Substitutions in a nanobody against a MarR family transcriptional regulator

The target was a MarR family transcriptional regulator from Cytophagales.

Target sequence: MTEREFDIIDELYFVTSFRQLADALNLPLEELSAGLQALARQGYIKCFYPDPDTEVEYNPVNFNQQCAQYYYLATKKGLMIHNSR

Starting nanobody: EVQLVESGGGLVQPGGSLRLSCAASGFTLSRYLMSWVRQAPGKGLEWIGRIGLRGRPRYNPSLKSLVTISRDNSKNTLYLQMNSLRAEDTATYYCARIDIDNIDSPRITFDSFYWGQGTTVTVSS

This is the structural model for those sequences.
């Protein structure tokens, strides 16, 4: 798990919007998007849209276009890797 | 043995300030997500905020202007600073560790917390 991935999961114990993550982490938006894509690909986060209760499946084809509208939550797998460091 | 011991509660006048402490033992505080929660007499639990492993706090929006969460890793101690206290802030205040091993649902709930004993704050003239 990279330092960027660690910092992102640290904000995702509770459902958090893309904008809240960007504000909390002070990352360039393209770096945040790339980190979220990497985490989703690894099964470490879930995505939600249009509200924080409606889960959507990660889709690599459209993720870059949609990610700024999503809410995110770390999976138990993601949290266990995050806390093992 | 894992323990969380809150202190610093007591009687305070309206408009006053208090800093609560939570001394942790049996584990390294900075390796866990930590929360503050309060319970006013006759009411349910109210989440105050949490502090992440990197030390970034997040707060209940309704309390955000009134509280500050911090920690001192060298003392293994979590803090809650409260300002401009009002009678409605009278409550028992708990620190809590979030235990990932106890997460059985897709979302973290109060059932996932390891709780301290609490410290009572009374705001009265």
């Amino acid at each position: 798990m990279t330092e960027r991935e660690f910092d992102i999961i640290d904000e995702l114990y509770f459902v958090t919007s893309f904008r809240q993550l960007a504000d909390a982490l002070n990352l360039p938006l393209e770096e945040l998007s790339a980190g979220l894509q990497a985490l989703a690909r690894q099964g470490y986060i879930k995505c939600f849209y249009p509200d924080p209760d409606t889960e959507v499946e990660y889709n690599p084809v459209n993720f870059n276009q949609q990610c700024a509208q999503y809410y995110y939550l770390a999976t138990k797998k993601g949290l266990m890797i995050h806390n093992s460091r | 043995e894992v323990q969380l011991v809150e202190s610093g509660g007591g009687l305070v006048q309206p408009g006053g300030s208090l800093r609560l402490s939570c001394a942790a033992s049996g584990f390294t505080l900075s390796r866990y997500l930590m929360s503050w929660v309060r319970q006013a007499p006759g009411k349910g639990l109210e989440w105050i905020g949490r502090i992440g492993l990197r030390g970034r706090p997040r707060y209940n929006p309704s309390l955000k202007s009134l509280v500050t969460i911090s920690r001192d890793n060298s003392k293994n101690t979590l803090y809650l600073q409260m300002n401009s206290l009002r009678a409605e802030d009278t409550a028992t205040y708990y620190c809590a560790r979030i235990d990932i091993d106890n997460i059985d649902s897709p979302r973290i709930t109060f059932d996932s917390f390891y709780w301290g004993q609490g410290t009572t704050v009374t705001v009265s003239s």

All structures and binding effects described here were predicted by computation, and none was measured in an experiment.

1. The first candidate carried R54L+R56L in CDR2 (numbered sequentially along each chain). Binder R54 had formed salt bridges with target E3 and D7 and contacted F6 and D10, while binder R56 only grazed the surface. According to the prediction, this variant bound far worse than its parent, the starting sequence. It could not be placed reliably on the target, so its contacts were unknown. Removing two positive charges beside an acidic patch was a plausible cause.

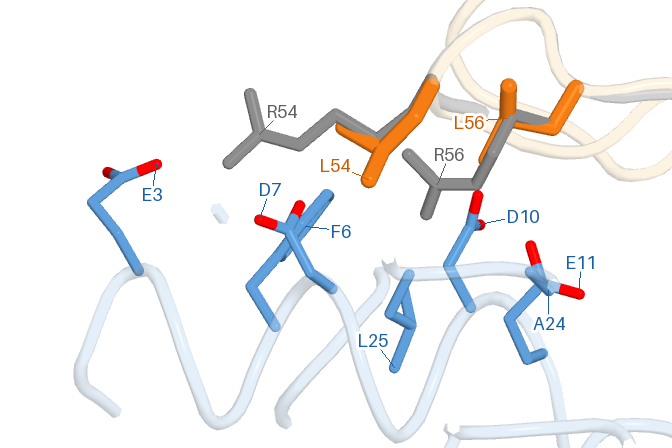
R54L+R56L laid onto the parent's pose near target E3, D7 and E11, with old side chains gray, new ones orange and target residues blue. The close-ups each come from a single predicted structure, whose polar contacts are dashed; the text goes by what most predictions agree on, which may be fewer bonds.

2. L53G+D101K changed a leucine that rested against target F6 and H82, and an aspartate that skimmed target K76. With this pair, predicted affinity fell. Glycine kept the backbone hydrogen bond to target D10 but had no side chain to pack, and several CDR3 contacts also disappeared. Lost hydrophobic contact probably contributed, although the charge reversal near target K76 could have mattered too.

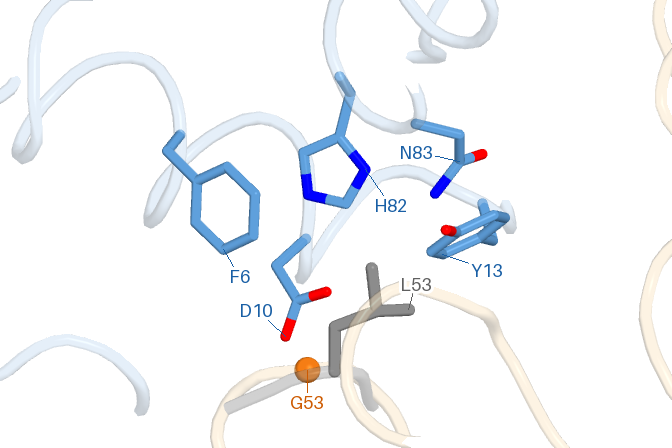
L53G beside target F6, D10 and H82.

3. I100V+P106D altered CDR3, where I100 lay against target Y13, L79, M80 and N83, and P106 hardly reached target K46 and L73. Relative to the parent, the pair made the modelled interaction stronger, and this candidate became the parent sequence. Valine kept only the L79 and N83 contacts. Aspartate formed a salt bridge with target K46, touched T75 and hydrogen-bonded to the K76 backbone. These polar contacts seemed the likelier source of the gain, but neither substitution was tested alone.

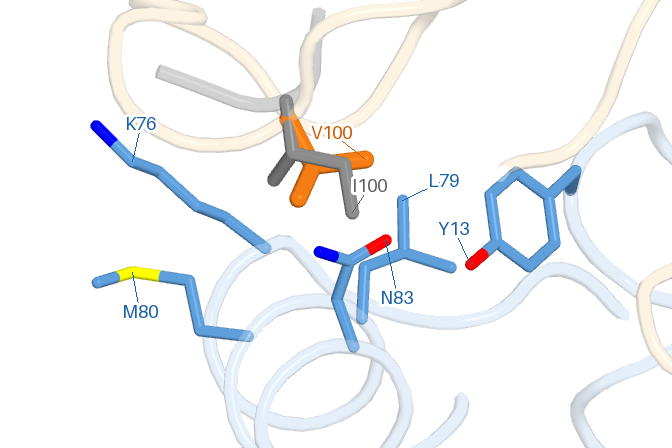
I100V among target Y13, L79, M80 and N83.

4. L53F+R54G replaced the leucine lying on target F6 and H82 and the arginine paired with target E3 and D7. The predicted effect on binding was strongly unfavorable. No dependable binding geometry emerged, so contacts could not explain the result. A rigid ring next to a flexible glycine may have distorted CDR2.

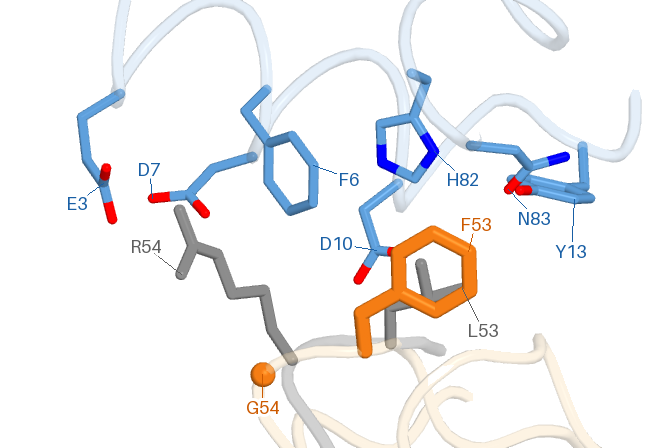
L53F+R54G with target E3, F6, D7 and H82.

5. R54S+I108P changed the same arginine and an isoleucine that sat against target Y13 and F14. In this binder, the pair sharply reduced predicted binding. Serine hydrogen-bonded to target D10 but gave up the salt bridges. Proline still met both aromatic rings, yet binder D106 lost its contacts with target T75 and K76, suggesting that a constrained backbone had shifted CDR3.

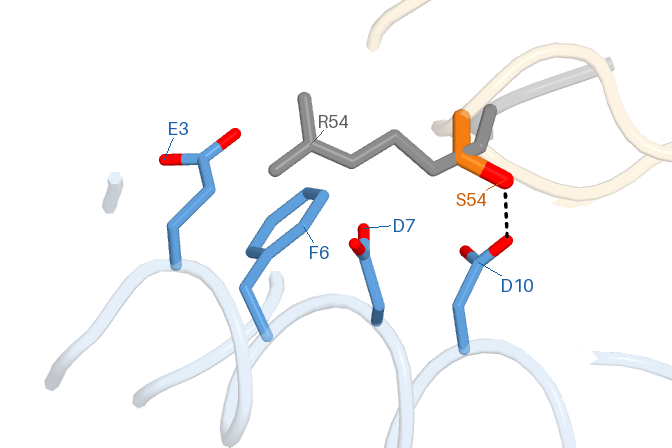
R54S near target E3, F6, D7 and D10.

6. R54S+D101S again replaced the arginine facing target E3 and D7, now with the aspartate at the fringe of target K76. In this variant, the computed association was weaker than in the parent. Binder S54 packed and hydrogen-bonded against target D10, and binder S101 remained peripheral. The loss was milder than with R54S+I108P, which suggested that I108P was the more costly partner.

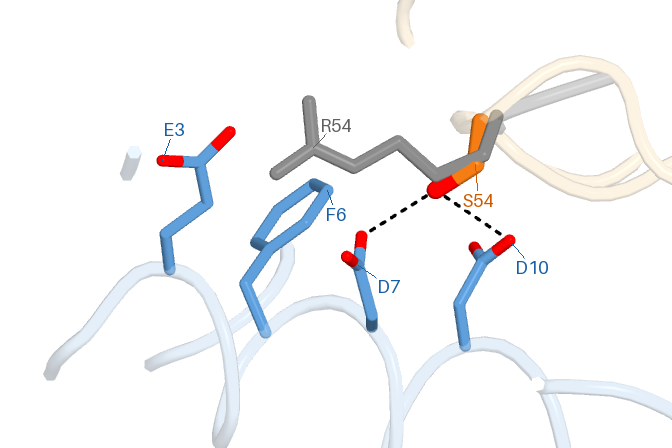
R54S and the surrounding target residues E3, F6, D7 and D10.

7. Y32K+L53S exchanged a CDR1 tyrosine that brushed target N83 and the leucine contacting target F6 and H82. The prediction had this variant binding far worse than the parent. Lysine stayed marginal. Serine retained target F6 and added a hydrogen bond to D10 but lost H82, while binder R54 let go of target D10. The new polar contact apparently did not replace leucine's packing, though Y32K may have shared the cost.

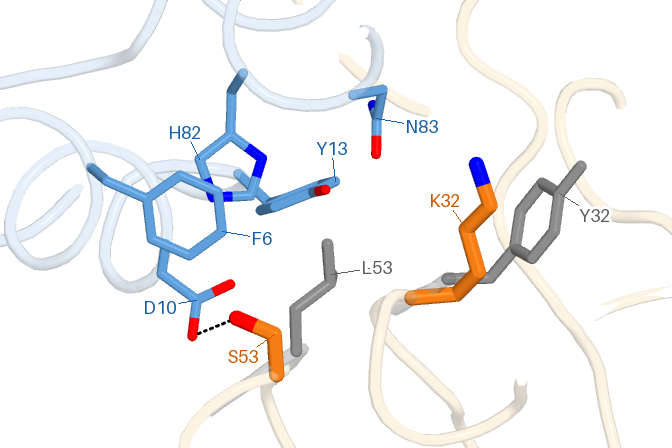
Y32K+L53S near target F6, D10, H82 and N83.

8. V100W+I108Y put aromatic residues where valine had touched target L79 and N83, and isoleucine target Y13 and F14. With these substitutions, expected affinity dropped steeply. Tryptophan traded L79 for M80, and tyrosine added L79 to the existing contacts. Elsewhere, binder R54 lost target D10 and binder R107 lost target F48, so the extra bulk may have displaced the loops.

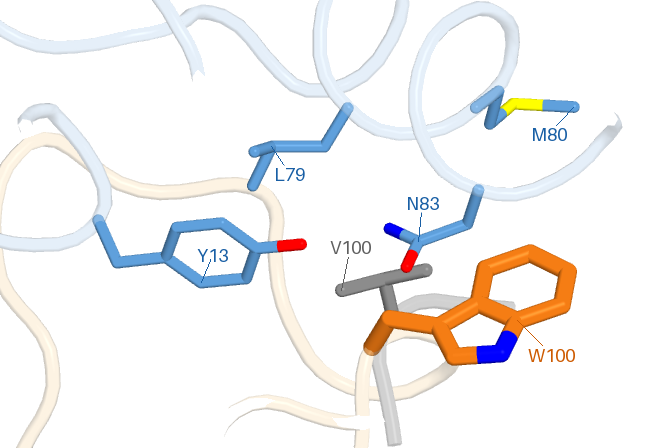
V100W among target Y13, L79, M80 and N83.

9. R58Y+D106E involved two salt bridges, from binder R58 to target E11 and from binder D106 to target K46. Compared with the parent, the predicted interaction was weaker. Tyrosine hydrogen-bonded to E11, but binder R50 also lost its salt bridge to that residue. Glutamate found no lasting partner despite keeping the negative charge, which suggested that side-chain length mattered at position 106.

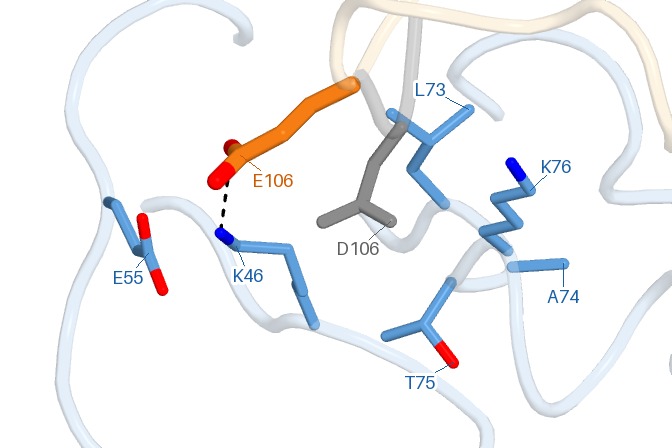
D106E beside target K46, T75 and K76.

10. L33I+D106R changed a CDR1 leucine on target Y13 and the aspartate that engaged target K46, T75 and K76. For binding, the combination was computed to be highly unfavorable. Isoleucine preserved the Y13 contact, whereas arginine only grazed target K46 and L73. Replacing a salt bridge with like charges was the probable cause, despite a new backbone hydrogen bond from binder S105 to target K46.

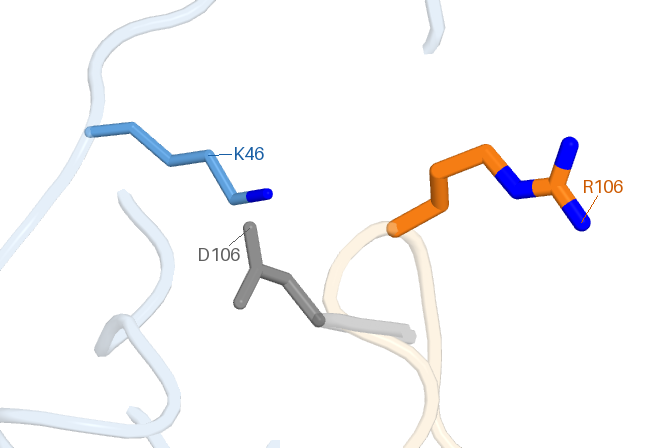
D106R near target K46, with the parent binder laid onto the new pose.

11. L33I+R107T combined the same substitution beside target Y13 with one in CDR3. There, R107 had lain along target F48 and L73, hydrogen-bonded to the P52 backbone and formed a salt bridge with D53. In this nanobody, the pair reduced modelled binding. Isoleucine again kept Y13, but threonine made no persistent contact, presumably because it was too short to reach that surface.

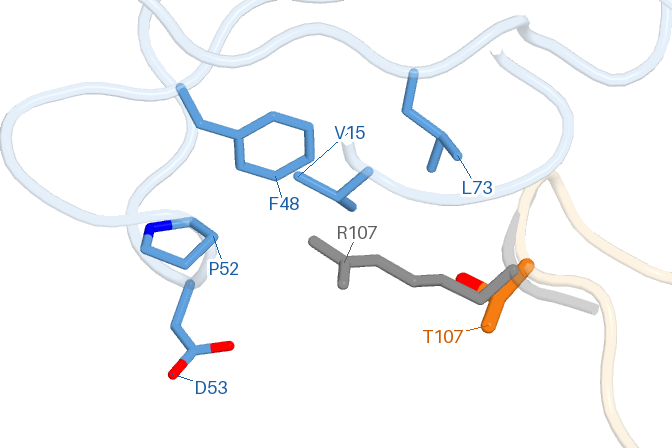
R107T with target F48, P52, D53 and L73.

12. R56Y+D106L replaced an arginine that, in this parent, formed a salt bridge with target E11, and the aspartate paired with target K46. The variant's predicted hold on the target was weaker than the parent's. Both new side chains made only glancing contact, and binder R54 came away from target D10. Uncharged residues seemed to offer little packing in return for the lost ion pairs.

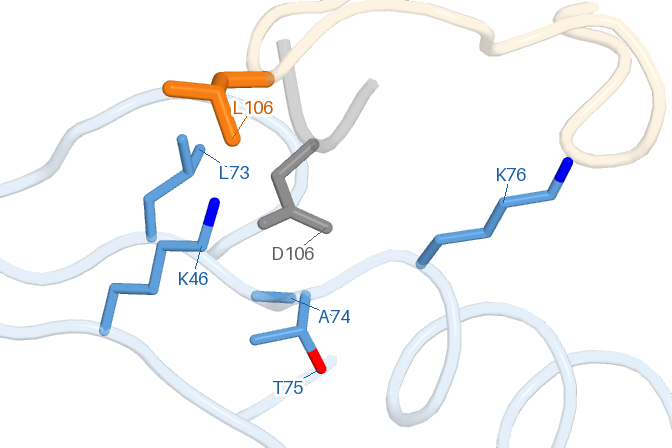
D106L near target K46, L73, T75 and K76.

13. D106T+R107Q changed adjacent CDR3 residues whose contacts included salt bridges to target K46 and D53, respectively. According to the prediction, the candidate bound far worse than the parent. Threonine scarcely reached target L73, and glutamine held no stable contact. Polarity alone was apparently insufficient at a site that offered complementary charges to this pair.

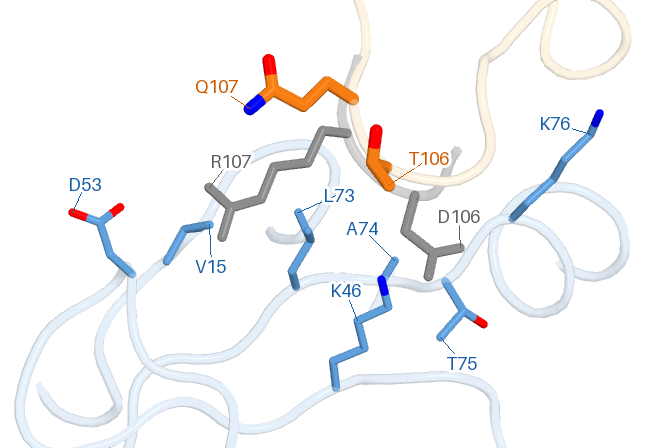
D106T+R107Q with target K46, D53, L73 and K76.

14. I103Y+I108W enlarged two isoleucines, the first hydrogen-bonded through its backbone to target K76 and the second resting on target Y13 and F14. With both changes, computed affinity fell greatly. Tyrosine gained packing against target K76 and L79, and tryptophan kept both rings, but binder R107 lost target F48 and L73. As with I108Y, bulk at position 108 may have unsettled its neighbor.

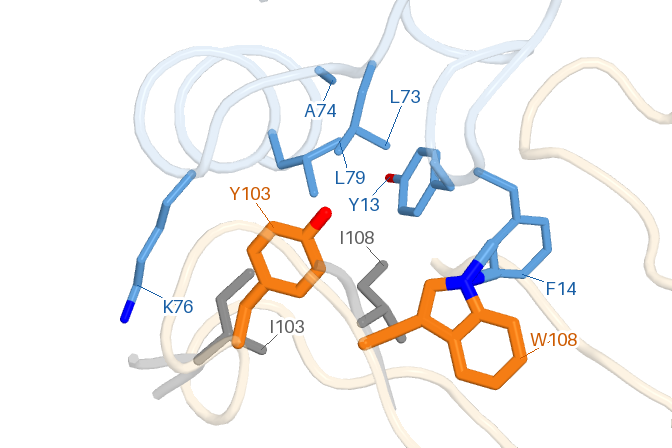
I103Y+I108W among target Y13, F14, K76 and L79.

15. V100P+I108P introduced prolines at positions that had contacted target L79 and N83, and target Y13 and F14, respectively. Relative to the parent, this weakened the predicted interaction. Binder P100 kept its partners, but P108 lost target Y13, and binder contacts with target D10 and T75 loosened. Restricting the CDR3 backbone may have altered how the nanobody sat.

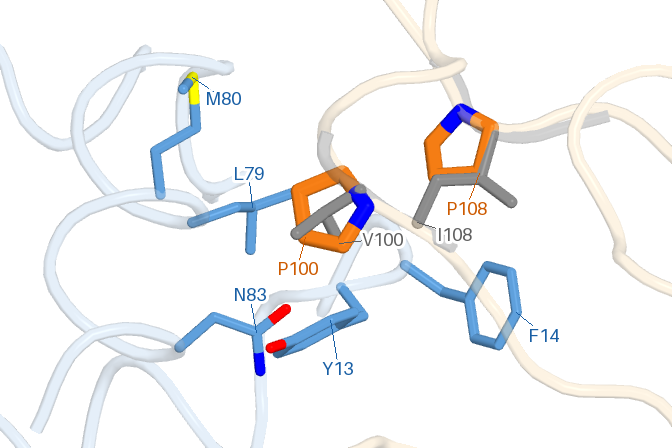
V100P+I108P beside target Y13, F14, L79 and N83.

16. R56I+I103M replaced an arginine paired with target E11 and the isoleucine whose backbone bonded to target K76. The predicted effect on binding was essentially neutral, and the parent sequence was retained. Binder I56 made little contact and R50 lost its salt bridge to target E11. However, R50 now lay against target Y13 and F14, and methionine reached target L79, so added packing may have offset the losses.

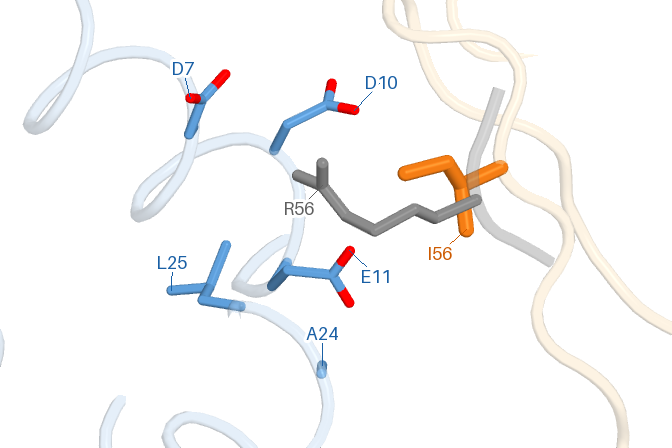
R56I near target D7, D10 and E11.

17. R54S+I98L changed the arginine bridging target E3 and D7 and a CDR3 isoleucine on target F14. In this binder, the pair boosted predicted binding, and both substitutions were carried forward. Serine hydrogen-bonded to target D10, and leucine contacted Y13 instead of F14. Binder R50 moved from target E11 to F14, and binder R56 gained a salt bridge to target D7, although binder R107 lost its bridge to target D53. Since R54S had fared worse with other partners, the gain probably depended on I98L, alone or together with the serine.

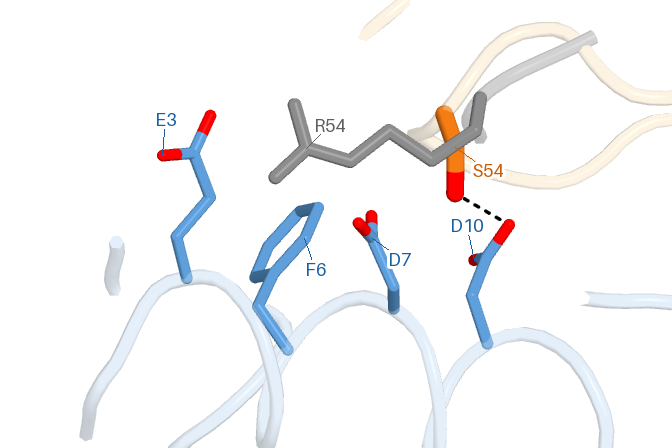
R54S shown with target E3, F6, D7 and D10.

The best design overall carried R54S+I98L+I100V+P106D. It was predicted to bind far better than the starting nanobody, with moderate confidence in the modelled interface.

Final sequence: EVQLVESGGGLVQPGGSLRLSCAASGFTLSRYLMSWVRQAPGKGLEWIGRIGLSGRPRYNPSLKSLVTISRDNSKNTLYLQMNSLRAEDTATYYCARLDVDNIDSDRITFDSFYWGQGTTVTVSS

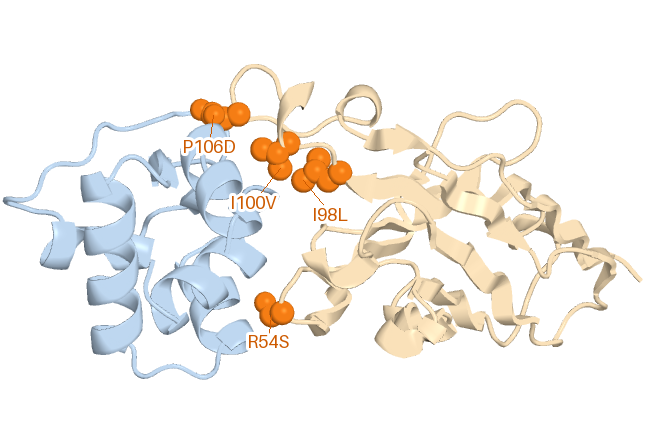
The whole final complex, with the target pale blue, the binder pale orange and side chains that differ from the start as orange spheres.

The predictions favored medium-sized aliphatic side chains over the target's hydrophobic surface: binder L33, L98 and I108 around target Y13 and F14, binder V100 on target L79 and M80, and binder L53 on target F6 and H82. They also favored complementary charges nearby. Binder D106 suited target K46 in both charge and length, and every candidate that replaced it fared worse. Binder R107 supplied the reach to target F48, P52 and L73. Binder R56 and R58 served the acidic patch of target D7, D10 and E11, although R56 was replaceable in one pairing. Serine at binder position 54, bonded to target D10, was favored only alongside I98L.

Because substitutions always came in pairs, these preferences remained inferences. On that basis, the predictions favored avoiding glycine, serine or phenylalanine at binder position 53, proline or large aromatic residues at 100 and 108, shorter neutral residues at 107, and the simultaneous loss of the arginines at 54 and 56.